# Shaping a helical minibinder against NsrR

Our target is NsrR, a nitrite-sensitive transcriptional repressor from Micrococcaceae. The site we are looking at spans helices and neighboring loops, and carries several positively charged side chains.

Here is the target: MRINAFSDVCLRLLMLLASRPDTLLKTRDIAEAIDIPYNQVSKAVHRLGQLGHLDVKRGRTGGVQINPSGLSLGAGTLLRSLEGQGDLAECTTADGADACPLIAGCRLRTALGRAQEAFYQELDRWPIRDLATSPALRTLPFPTFP

And here is our starting binder, 72 residues long: GLSDIIKELEEMLDDIDDLMDDVLIFFMDLEEKKKNKDGNEELDKIFDIIMDEMDKEYDAIKRLYEAVAALA

Predicted starting complex, target first:
Amino acid sequence: MRINAFSDVCLRLLMLLASRPDTLLKTRDIAEAIDIPYNQVSKAVHRLGQLGHLDVKRGRTGGVQINPSGLSLGAGTLLRSLEGQGDLAECTTADGADACPLIAGCRLRTALGRAQEAFYQELDRWPIRDLATSPALRTLPFPTFP
Amino acid sequence: GLSDIIKELEEMLDDIDDLMDDVLIFFMDLEEKKKNKDGNEELDKIFDIIMDEMDKEYDAIKRLYEAVAALA
Repeated sequence: MRINAFSDVCLRLLMLLASRPDTLLKTRDIAEAIDIPYNQVSKAVHRLGQLGHLDVKRGRTGGVQINPSGLSLGAGTLLRSLEGQGDLAECTTADGADACPLIAGCRLRTALGRAQEAFYQELDRWPIRDLATSPALRTLPFPTFP
Repeated sequence: GLSDIIKELEEMLDDIDDLMDDVLIFFMDLEEKKKNKDGNEELDKIFDIIMDEMDKEYDAIKRLYEAVAALA
């Protein structure tokens, strides 16, 4: 099971913001801190703002800040929102389901769906604020920040 | 002198960043004021196009800034 690149950017963005929840950060400064291109960070800010997990303030004194919804957000809930109907195997996609002669009552499709949901449920034990303050955060393979 | 040119390039980079943030906020405000999610996929595509083009412009000007700064 591998999360997609955009979901990874969103997680890293939220963890950075959660490490300093009372500070407005400029989008360019965020991009440099997590070593992700500006346009990908801007798209992540846009999507997380649509989902209601961060706030953006305009102007030279403005920036991006995580809000209480984002701080209490479970990592599994975030990934469900971002990856939606992501599929573990071809037969769990709409196209693969149509092409599979075994699709009716397929136990493999059921088992894979349950495994995917268990993955998200386990991650929901970790609100973003806990990921941002956990010692494990320091060992994650992402750019350093001060 | 070159110091004036470097300052102008820094101001151009700042202006592009300010515009990109303005576009971001504009799209968030637009989407908040809509009654529903109809058309949001098209708006997201337009947003991505605009941000990608401005980022390319930023990168080009930053390369010029770095080249001119190396001459000073």

Every structure and effect here is a computed prediction, untested by experiment. Each variant is made from the best design so far, which we call the working design.

## I to A at position 25, E to F at position 31

This variant binds the target better, the prediction says. On binder helix 1, I25 rests against target V56 and R58, while E31 hydrogen-bonds to target H46 and Q50. Afterward, A25 only grazes H46 and F31 has no lasting partner. But the binder shifts, bringing its D14 and D18 to the target's R58–R60 loop, which may explain the gain. We keep both mutations.

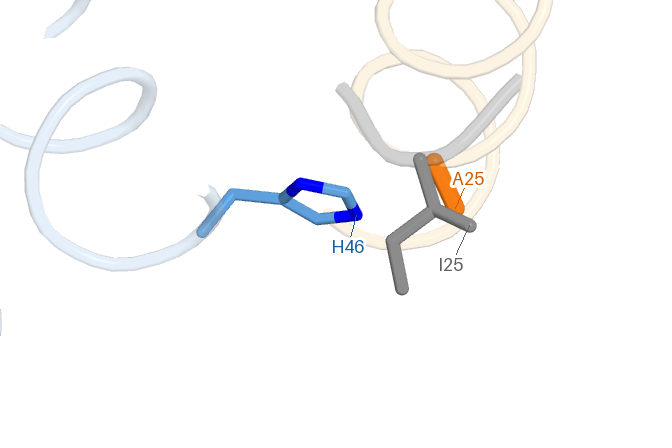
I to A at position 25 near target H46, with the old binder overlaid on the new pose, the old side chain gray, the new one orange and target residues blue. Throughout, dashed lines are the polar contacts of just the one model drawn; the text follows the consensus of the predictions, so the two can differ.

## E to S at position 10, L to R at position 24

Against the working design, this variant ranks far lower for predicted binding. On helix 1, E10 only brushes target R60, but L24 nestles against target S42, K43 and H46. The variant has no reliable placement, so repulsion between the new arginine and K43 is just an inference.

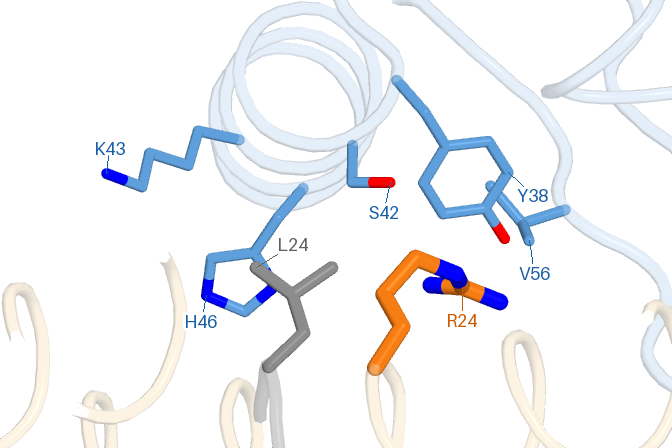
L to R at position 24, near target S42, K43 and H46.

## E to Y at position 10, M to L at 20, D to V at 44, D to L at 52

The sequence containing these mutations is predicted to bind more loosely. Binder M20 lies against target R28 and Y38, and on helix 2, D44 pairs with target K43 while D52 skims N39. Losing acids beside a basic surface may hurt, but the new geometry is uncertain.

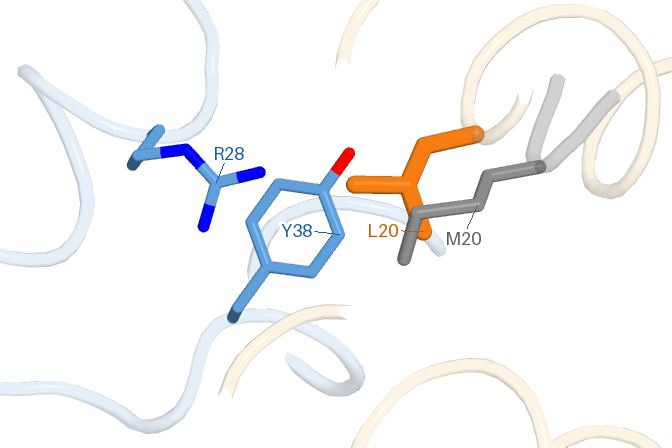
M to L at position 20, near target R28 and Y38.

## D to N at position 55

The N55 variant is expected to bind far better. This helix 2 position trades a salt bridge with target R28 for hydrogen bonds to both R28 and N39. An amide can donate as well as accept hydrogen bonds, which plausibly suits these two neighbors. We carry N55 forward.

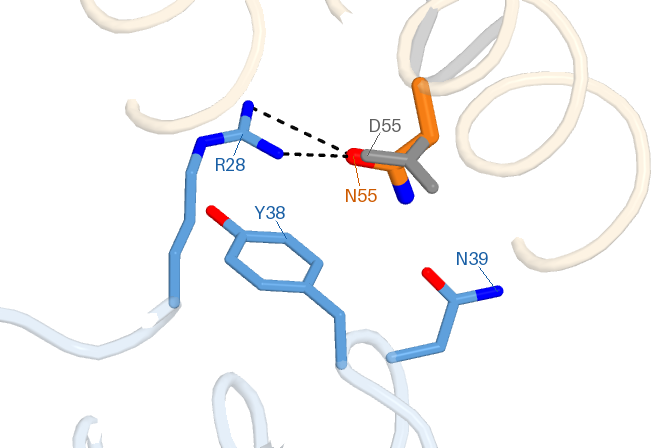
D to N at position 55, with target R28, Y38 and N39.

## D to P at position 21, E to K at position 32

Compared with the working design, this pair ranks far lower for modelled binding. Binder P21 still touches target R58 but loses the aspartate's salt bridge, and proline may also distort helix 1. Position 32 hardly reaches target Q50 either way.

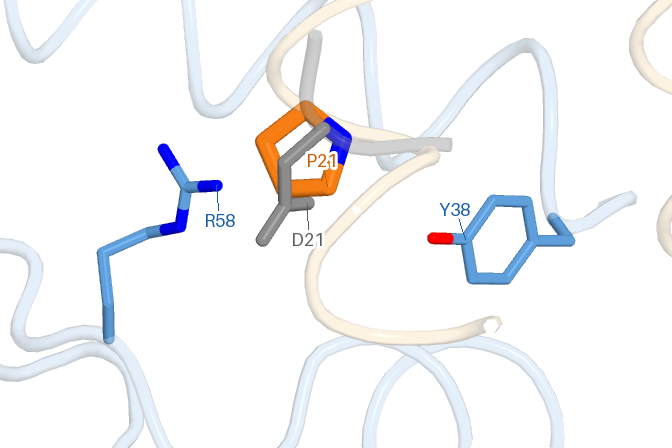
D to P at position 21, beside target Y38 and R58.

## L to K at position 24, D to R at position 52

This sequence is predicted to hold the target far more loosely. The binder gives up L24, beside target K43, and D52, which hydrogen-bonds to target N39. No dependable pose emerges, though added positive charge probably sits badly here.

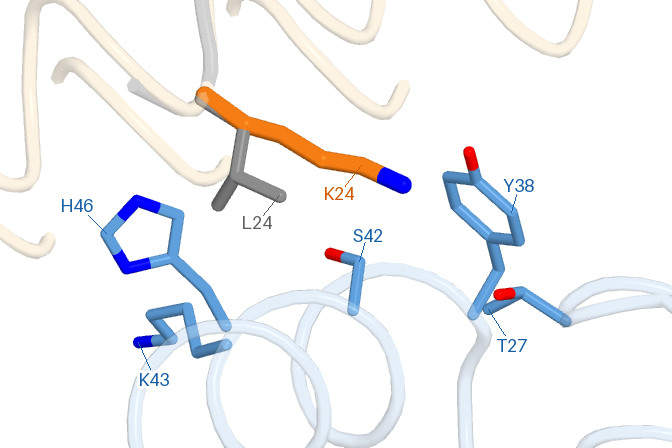
L to K at position 24, overlaid on the earlier pose near target S42, K43 and H46.

## D to A at position 18, L to Q at 24, N to D at 55, E to D at 66

This variant binds far worse, by prediction, and its placement is unclear. Beforehand, binder D18 has a backbone hydrogen bond with target R58, L24 is in the interface, and E66 has no stable contact. Undoing the helpful N55 likely contributes, but we cannot apportion the loss.

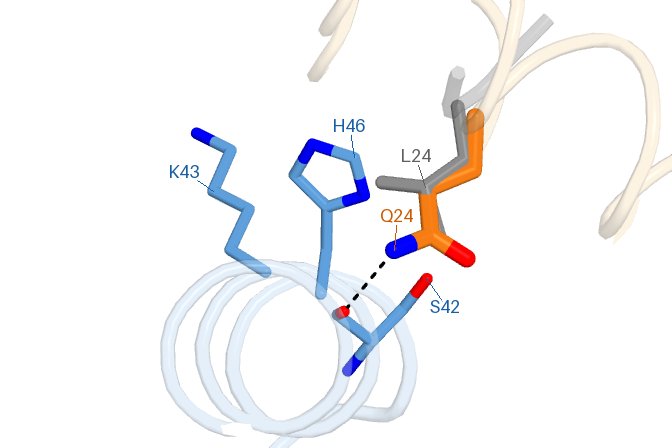
L to Q at position 24, beside target S42, K43 and H46.

## D to Y at position 17, E to V at position 66

Set against the working design, this variant ranks lower for predicted binding. On helix 1, D17 forms a salt bridge with target R28, whereas Y17 leans on target G59 and R60. That packing apparently fails to replace the charge pair. Position 66 stays out of steady contact.

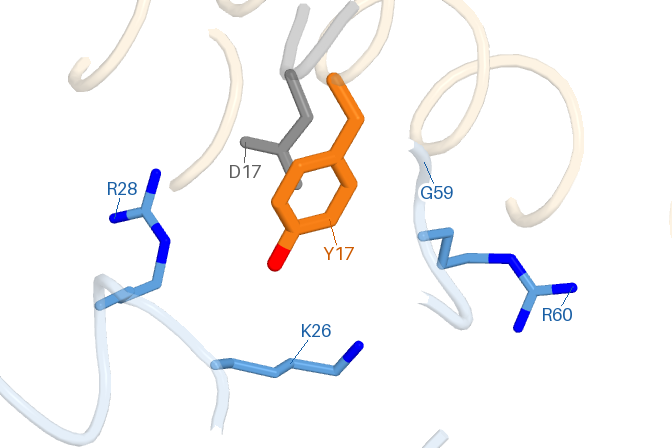
D to Y at position 17, with target R28, G59 and R60.

## D to Y at position 17, D to Q at 44, F to W at 47, K to F at 62

The sequence carrying these four has far looser computed binding. The acids that pair with target R28 and K43 disappear, and binder F47, lying against target N39 and K43, grows bulkier. K62 has no regular partner to lose. Lost charge pairs are a plausible cause, though no trustworthy pose confirms it.

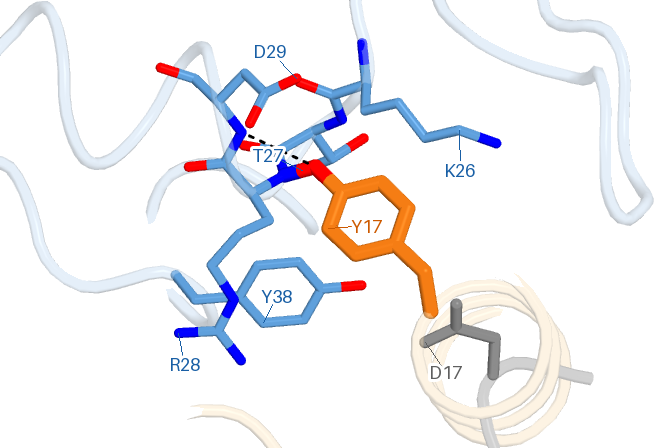
D to Y at position 17, near target K26, R28 and Y38.

## D to E at position 21

The E21 variant is expected to bind about equally well. The longer acid still touches target R58 but drops the salt bridge, suggesting that this particular bridge is dispensable. We stay with D21.

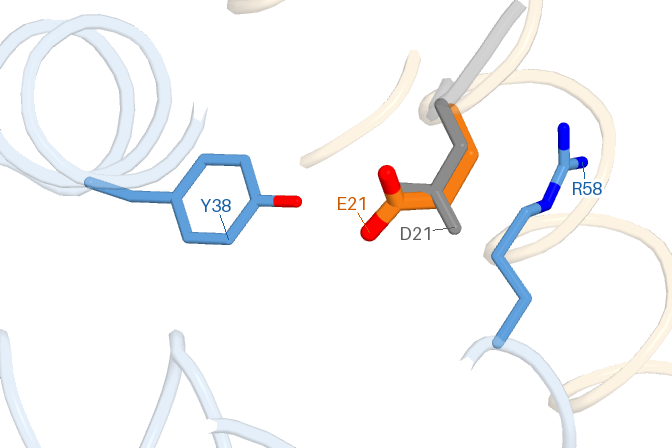
D to E at position 21, beside target Y38 and R58.

## D to M at position 18, M to Q at 20, L to K at 30, N to E at 55

This variant ranks below the working design for predicted binding. Binder M18 meets target G59 and R60, Q20 hydrogen-bonds to target R28, E55 forms a salt bridge with that same arginine, and K30 stays unengaged. The pose moves, and binder D14 and D21 lose loop contacts, perhaps outweighing those gains.

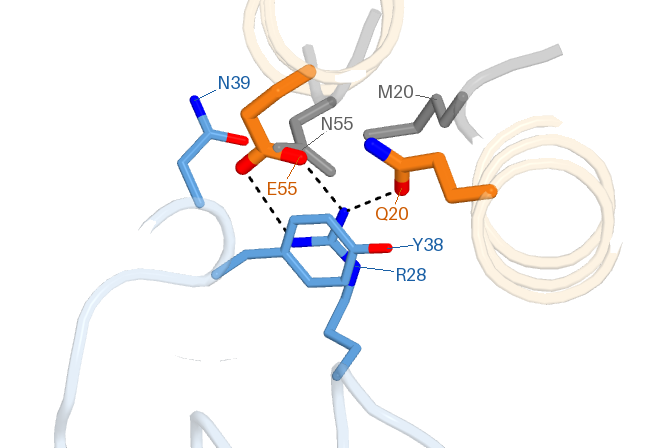
N to E at position 55 and M to Q at position 20, with target R28, Y38 and N39.

## D to E at position 22, N to E at position 55

With this pair, the sequence is modelled to bind far more loosely. Binder E55 again pairs with target R28 and the pose again moves, while positions 18, 21 and 22 lose their bonds to target R58. An acid at 55 looks unfavorable, although E22 may share the responsibility.

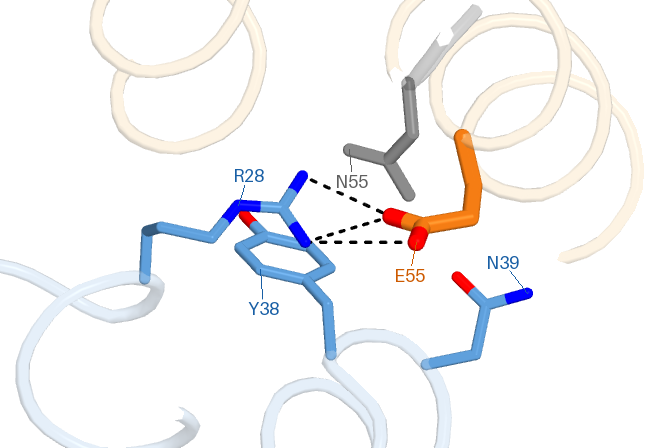
N to E at position 55, with target R28, Y38 and N39.

## L to T at position 24

The T24 variant is predicted to bind better. Threonine gives up target H46, stays against S42 and K43, and adds a hydrogen bond to S42. A short hydroxyl side chain may fit where long polar ones do not. Elsewhere, binder D18 and M51 gain contacts while D14 and D21 lose salt bridges. We keep T24.

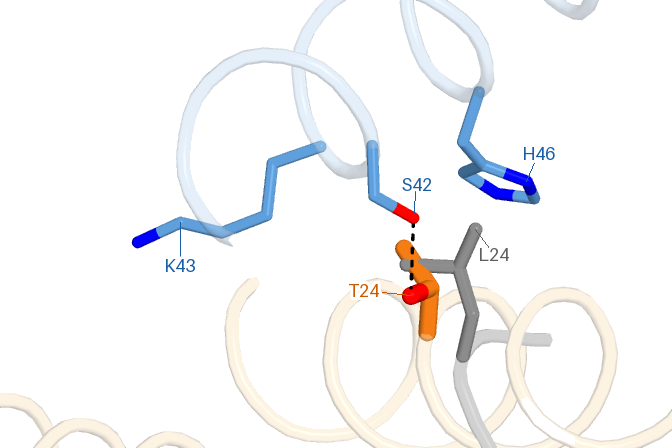
L to T at position 24, beside target S42, K43 and H46.

## E to W at position 10, D to Y at 14, D to W at 17, Y to Q at 58

Benchmarked against the working design, this variant ranks far lower for computed binding. Beforehand, binder E10 is free, D14 lies against target G59 and R60, and D17 and Y58 both engage target R28. No convincing pose results; crowding and lost support for R28 are possible reasons.

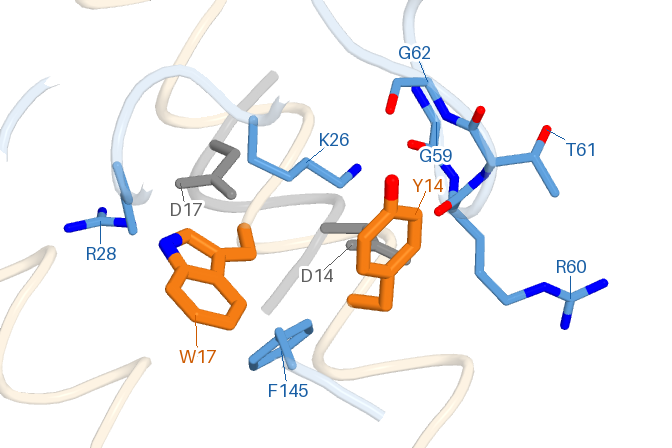
D to Y at position 14 and D to W at position 17, overlaid on the earlier pose near target R28, G59 and R60.

## Y to F at position 58

The sequence containing F58 binds with essentially unchanged predicted tightness. Either ring reaches from helix 2 to target R28, so the hydroxyl seems unimportant. The working design retains Y58.

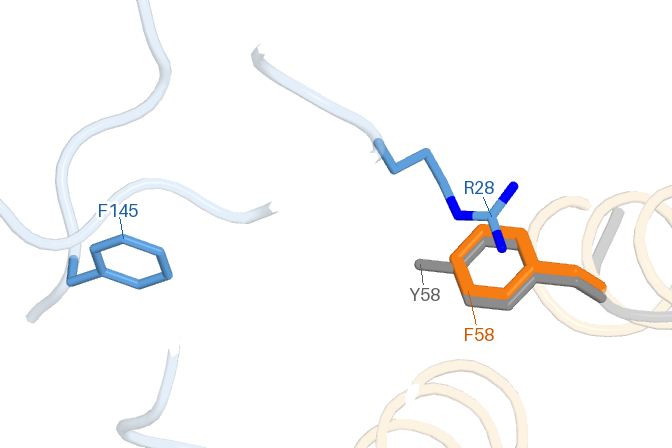
Y to F at position 58, with target R28 and F145.

## D to T at position 14, E to D at 32, Y to F at 58, Y to W at 65

This variant is expected to bind better. Binder T14 preserves the contact with target G59 and R60, and D32 the salt bridge with target R47. On helix 2, F58 touches target F145 as well as R28, and W65 settles on target P146, which tyrosine only brushes. Extra aromatic packing may help, but no single mutation can claim the gain. We keep all four.

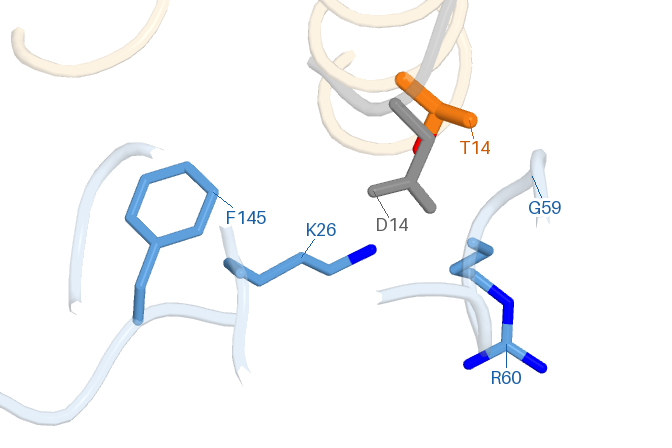
D to T at position 14, near target G59, R60 and F145.

## What this target wants from a binder

That working design is our best overall, with far better predicted binding than the start. It carries T14, T24, A25, F31, D32, N55, F58 and W65.

Here is its sequence: GLSDIIKELEEMLTDIDDLMDDVTAFFMDLFDKKKNKDGNEELDKIFDIIMDEMNKEFDAIKRLWEAVAALA

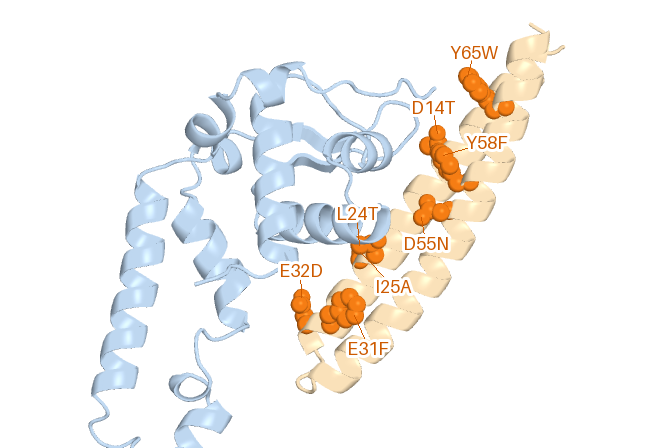
The whole final complex, with the target pale blue, the binder pale orange and side chains that differ from the start as orange spheres.

The predictions most clearly favor two compact, neutral hydrogen-bonding residues: asparagine at binder position 55, facing target R28, and threonine at 24, facing target S42.

Around them, the favored design places acids at 17, 22, 32 and 44, opposite target R28, R58, R47 and K43 respectively, while its T14 and D18 follow the target's R58–R60 loop. Binder M20, M28, F47 and M51 supply nonpolar packing on the target's helices, and aromatics at 58 and 65 meet target F145 and P146.

The predictions lean against an acid at 55, positive charge at 24, proline within helix 1, and bulky rings replacing D17, although most of these warnings come from combined mutations. And as position 55 suggests, even on this basic surface, a salt bridge is not always the favored contact.